User: What surface does this nanobody cover on its target, a Rap1a immunity protein domain-containing protein from Azonexaceae?

Target: MKHLACLIALLLASSAHAYSGKELREDCQAAEAFFAQKKHTDPYDSVKSARCISYIAGFADGYAVGDYLSDKVGVKLNAFCLPAEGDMSFRLVRAVQAQLDRQPPNSSANTAATVAAALSNAFPCTETLERKK

Starting nanobody: QVQLVETGGGLVQAGGSLRLSCAASGNIITGYVMGWYRQAPGKQRELVAAIFRFGAILYADSVQGRFTISRDNAKNAVYLQMNSLTPEDTAVYFCNAKRFGAPSDDEEGNYWGQGTQVTVSS

In silico complex, binder last:
Amino acid sequence: MKHLACLIALLLASSAHAYSGKELREDCQAAEAFFAQKKHTDPYDSVKSARCISYIAGFADGYAVGDYLSDKVGVKLNAFCLPAEGDMSFRLVRAVQAQLDRQPPNSSANTAATVAAALSNAFPCTETLERKK
Amino acid sequence: QVQLVETGGGLVQAGGSLRLSCAASGNIITGYVMGWYRQAPGKQRELVAAIFRFGAILYADSVQGRFTISRDNAKNAVYLQMNSLTPEDTAVYFCNAKRFGAPSDDEEGNYWGQGTQVTVSS
């Protein structure tokens, strides 16, 4: 009786799960709508927008920390290079949306891998600048 | 071109506090990893604290809980609040600005200040 009740409670207490690619797609659609309209009355859209932006920004900082720490052993991480401009929120969201548009709607791609691909495609670390010729 | 200017160094008794400031030319603080490094006589330069573009922070183990890095984007400045100072904190402190993802040989993406002396007497 007690062990069965514990097993049932354990099964019903599911739910910490990793942030999914489907959630990323929905949240970043809400973020893009926020940027396009400048007006926003649905609090669920605001929550979704913040989740999208915060996930991508956290990914970028985590990568930058990794690059910073690996530099001590002579390793450079150069999968993407963000411009030095201030507010990147809009550009980060647009990069992720462009990547999601290139993926099948039912893609099983990992959310972090999707963001990595998005940023590397949108912000390459090539030598870069068009020089005046 | 970025210039970094440190202020706030000086002589302080052990247990005291100092606040270092780093003012940057141009509006670039938000786009760079900003760091404080220190170099004691006869030692290699070491990281003290770094603040990343979206708010991540690193501290050296030796200063964790005593030092606080912060950034004021409106003033284009980075700060290091140093509390509970010990003689082992005596060093020249340097401000650094590094562009995220810049190649190691890109001098346009890695800037240093001239340094400010911090001396902690026992």

Advisor: It covers a helical face running from target Ala57 to Asp71, plus a neighbouring patch around Leu82 and Met88, mainly using CDR2. Numbering is sequential along each chain, not by an antibody scheme. All structures and outcomes here are computed, not measured.

User: Taking that design as the baseline, which direction does predicted affinity move with R53G+F100M+S104P?

Advisor: Downward. Binder residue 53 trades hydrogen bonds to the backbone of target Pro83 and Gly86 for a backbone bond to Asp61. Binder Met100 meets target Ala64, while the new proline makes little contact. The pose shifts, and no single change can be blamed.

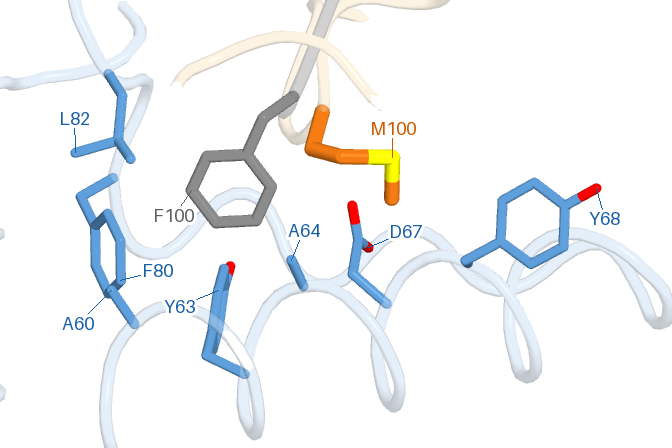
F100M is shown near target Ala64, Asp67 and Tyr68, with the old side chain gray, the new one orange and target residues blue. Only one of the repeated predictions is pictured each time, with dashes for its possible hydrogen bonds; the description keeps to bonds found in a majority of the models.

User: Would swapping the baseline for the E107Y variant improve predicted binding?

Advisor: No, it's a lateral move, so the baseline stays. Binder Glu107 has no steady partner, whereas tyrosine lies against target Leu129, Glu130 and Arg131. The extra contact brings no clear gain.

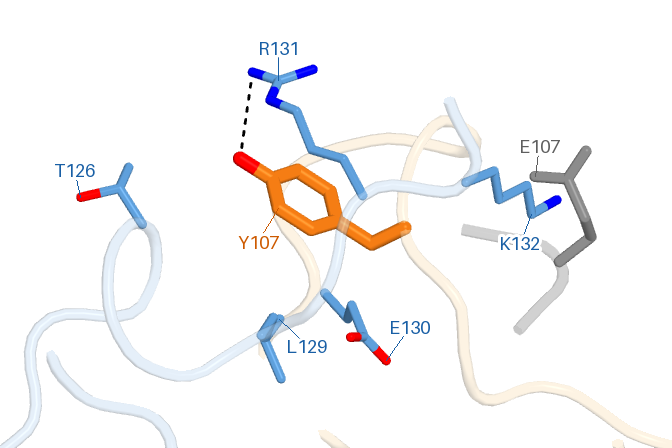
E107Y is shown with target Leu129, Glu130 and Arg131.

User: What does Y32E+V33W+G101L do to modelled affinity?

Advisor: Reduces it. Binder Trp33 touches target Tyr68 as valine does, and the other changed positions only graze the surface. However, the pose shifts, separating binder Leu47 from target Tyr68 and breaking binder Lys98's salt bridge to target Asp71.

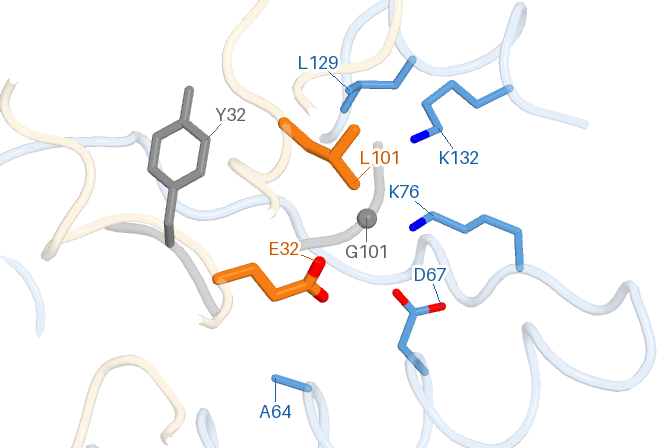
G101L and Y32E are shown with target Ala64, Asp67 and Lys76.

User: Is predicted binding worse or better with F52R?

Advisor: Far worse. Binder Phe52 rests on target Ala64, Val65 and Tyr68, a nonpolar patch that probably suits a charged arginine poorly. The variant has no reliable pose from which to read new contacts.

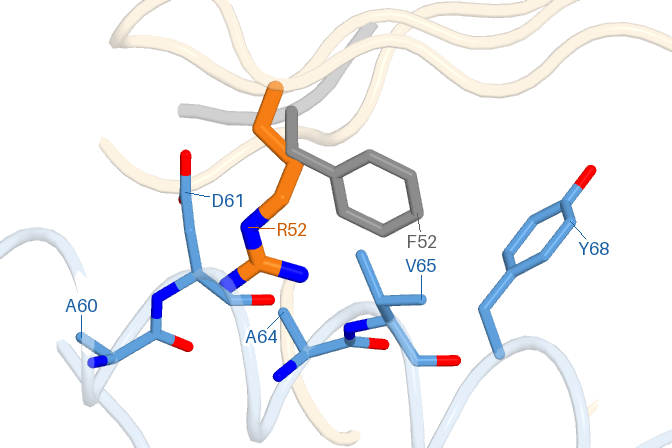
F52R is shown on the baseline's pose with target Ala64, Val65 and Tyr68.

User: Does F54E+K98R+F100M favour binding or disfavour it in the predictions?

Advisor: Strongly disfavours it, leaving no trustworthy pose. Binder Phe54 normally nestles among target Ala57, Ala60, Asp61, Leu82, Met88 and Leu92. Glutamate would plausibly bury a charge beside another acid, though the accompanying changes may contribute.

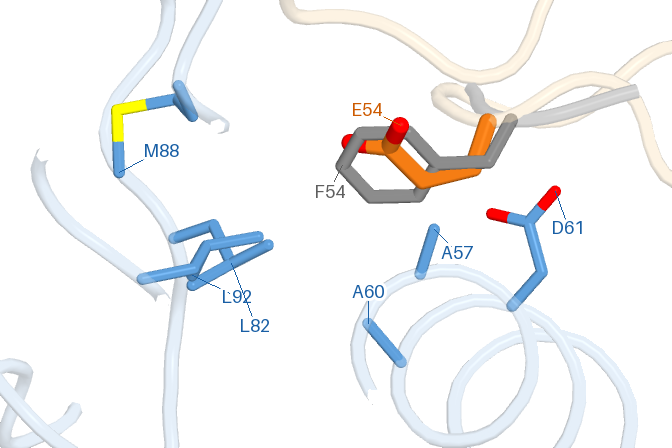
F54E is shown with target Asp61, Leu82, Met88 and Leu92.

User: Does V33T+F54N+L58M make the modelled association less stable?

Advisor: Yes, much less, and the binder cannot be placed with confidence. Binder Val33 and Leu58 both touch target Tyr68 in the baseline, so this variant may disturb that patch as well as removing the ring from binder Phe54's pocket.

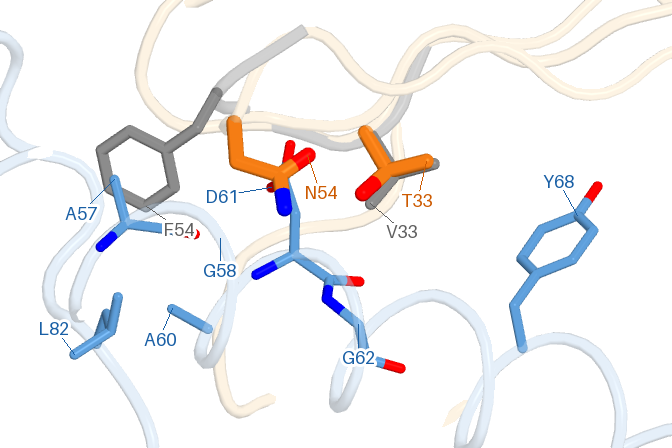
F54N and V33T are shown on the baseline's pose with target Ala57, Asp61 and Tyr68.

User: Which way does computed affinity move with R53F?

Advisor: Upward, making this the new baseline. Arginine's bonds to the target backbone give way to a ring against target Ala64, Leu82 and Met88, plus a backbone hydrogen bond to Asp61. The pose shifts and binder Tyr37 loses its bond to target Tyr68, but covering nonpolar surface seems to outweigh that.

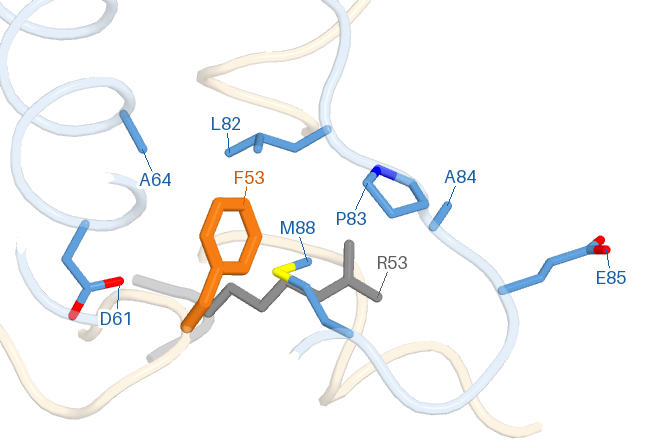
R53F is shown with target Asp61, Ala64, Leu82 and Met88.

User: Would adding E107Y to this baseline improve predicted binding?

Advisor: No, it comes out about level and is not kept. Unlike glutamate, tyrosine reaches target Thr126, Leu129 and Arg131, hydrogen-bonding to the last. The shifted pose loses binder Lys98's salt bridge, which may offset that gain.

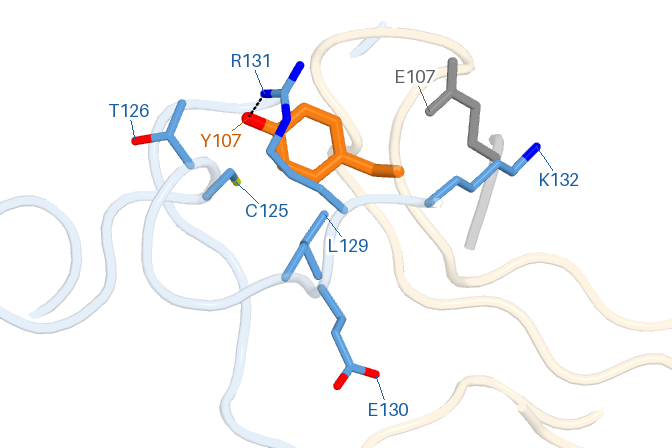
E107Y is shown with target Thr126, Leu129 and Arg131.

User: What does F52V+S104G+D106N do to expected affinity?

Advisor: Reduces it sharply, with no dependable pose. Binder Ser104 and Asp106 only brush the target, so losing binder Phe52's ring is the natural suspect, though this variant doesn't isolate it.

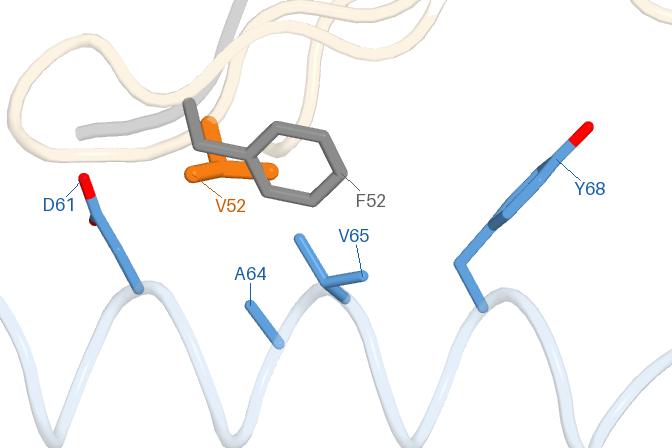
F52V is shown with target Ala64, Val65 and Tyr68.

User: Is modelled binding worse or better with A56T?

Advisor: Better, and it joins the baseline. Threonine keeps alanine's packing and backbone hydrogen bond with target Asp61 and adds another hydrogen bond there. Its hydroxyl probably helps satisfy a carboxylate that the binder partly shields from water.

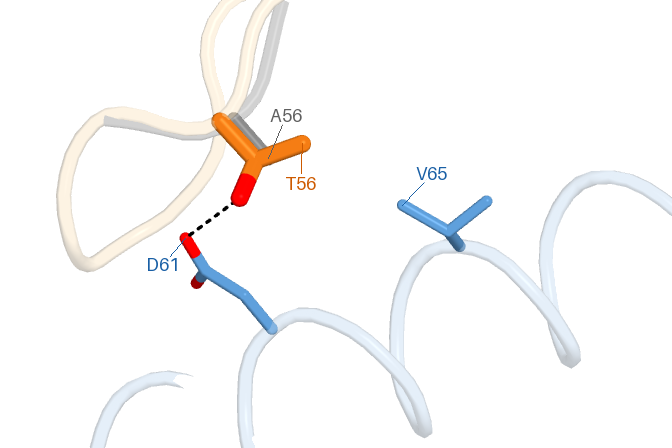
A56T is shown with target Asp61 and Val65.

User: Does K98G+F100R+E107Y favour or disfavour predicted binding?

Advisor: Favours it, and all three changes carry forward. The pose shifts, and binder Gly98 gives up the salt bridge to target Asp71. Where binder Phe100 lay against the target helix, arginine forms a salt bridge with target Asp67, touches Lys76, and hydrogen-bonds to Asn78 and the Leu77 backbone. Binder Tyr107 settles against target Leu129 and Arg131. This variant alone cannot apportion the credit.

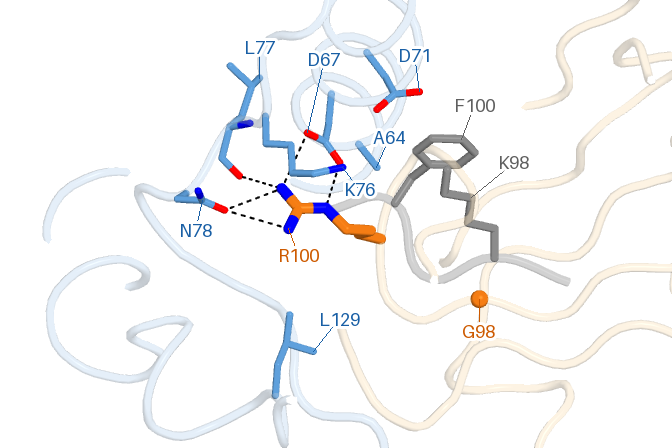
F100R and K98G are shown with target Asp67, Asp71, Leu77 and Asn78.

User: Does L58N+R99Y+D106E make the computed association less stable?

Advisor: Yes, far less, and no convincing pose emerges. In the baseline, binder Leu58 touches target Tyr68, binder Arg99 bonds to the backbone of target Leu82 and Thr128, and binder Asp106 pairs backbones with target Lys132. Disturbing any of these could matter.

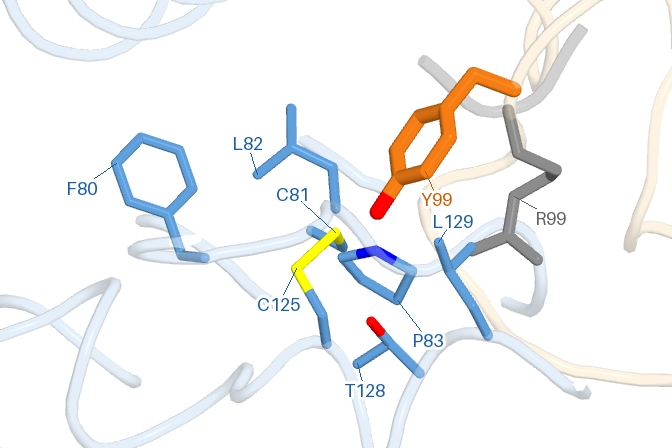
R99Y is shown on the baseline's pose with target Leu82, Thr128 and Leu129.

User: Which direction does predicted affinity take with R100F?

Advisor: Steeply downward. Phenylalanine lies against target Cys81, Thr128 and Leu129, abandoning arginine's polar network around target Asp67. Binder Arg99 also loses its hold on target Thr128 and Leu129. This suggests binder Arg100 matters greatly, at least alongside Gly98 and Tyr107.

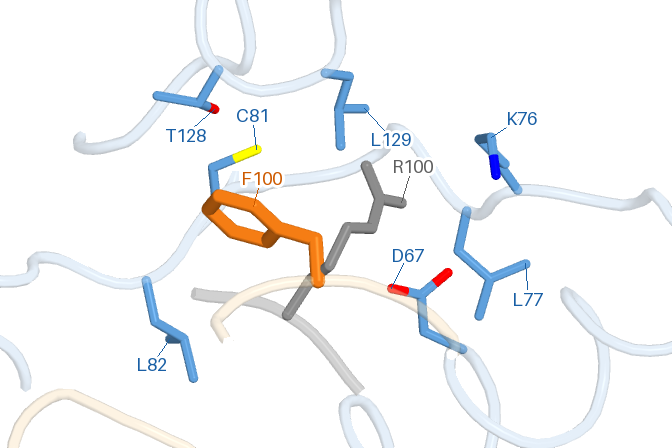
R100F is shown with target Asp67, Cys81, Thr128 and Leu129.

User: Would swapping the baseline for a variant with just F52V improve modelled binding?

Advisor: No, it's a setback. Valine touches target Asp61 and Ala64 but misses Val65 and Tyr68, and binder Arg100 loses its salt bridge. Being nonpolar appears insufficient here without the ring's reach.

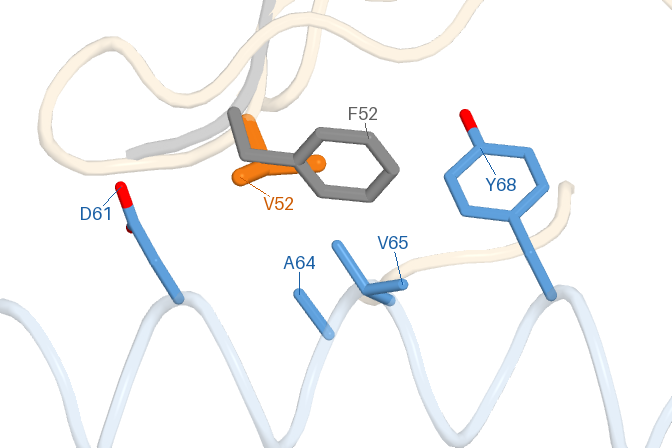
F52V is shown with target Asp61, Ala64, Val65 and Tyr68.

User: What does G101D do to computed affinity?

Advisor: Reduces it greatly. Binder Gly101 hydrogen-bonds through its backbone to target Asp67, whereas aspartate puts a negative charge beside that acid. Repulsion is the likely cause, and binder Arg100's salt bridge disappears too.

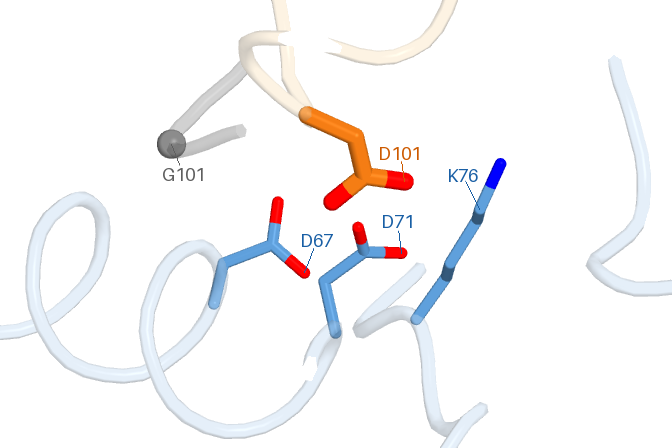
G101D is shown with target Asp67, Asp71 and Lys76.

User: Which design comes out best overall?

Advisor: The one carrying R53F+A56T+K98G+F100R+E107Y, which is predicted to bind far better than the start, with a confidently modelled interface.

Its sequence: QVQLVETGGGLVQAGGSLRLSCAASGNIITGYVMGWYRQAPGKQRELVAAIFFFGTILYADSVQGRFTISRDNAKNAVYLQMNSLTPEDTAVYFCNAGRRGAPSDDYEGNYWGQGTQVTVSS

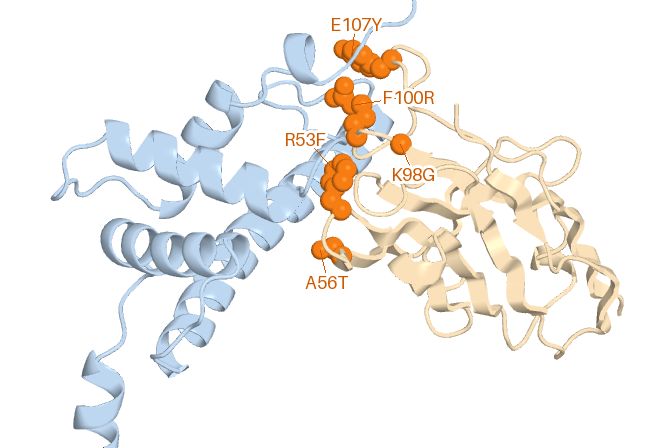
The whole complex is shown with the target pale blue, the binder pale orange and side chains that differ from the start as orange spheres.

User: What does this target want from a binder?

Advisor: In CDR2, the predictions favour aromatic rings on nonpolar surface: binder Phe52 on target Ala64, Val65 and Tyr68, binder Phe53 on target Leu82 and Met88, and binder Phe54 between target Ala57, Met88 and Leu92. They also favour surrounding target Asp61 with hydrogen bonds from the backbone of binder residues 53 to 56 and a small hydroxyl side chain at 56.

In CDR3, they favour binder Arg100 and Gly101 facing target Asp67. Binder Arg99 and Tyr107 extend the interface toward target Leu129, although the arginine is never changed alone and the tyrosine by itself is about neutral.

They argue against a charged or small side chain at binder position 52, phenylalanine in place of Arg100, and an acid at 101. Polar replacements at 54 also look unfavourable, though that evidence comes only from combined changes.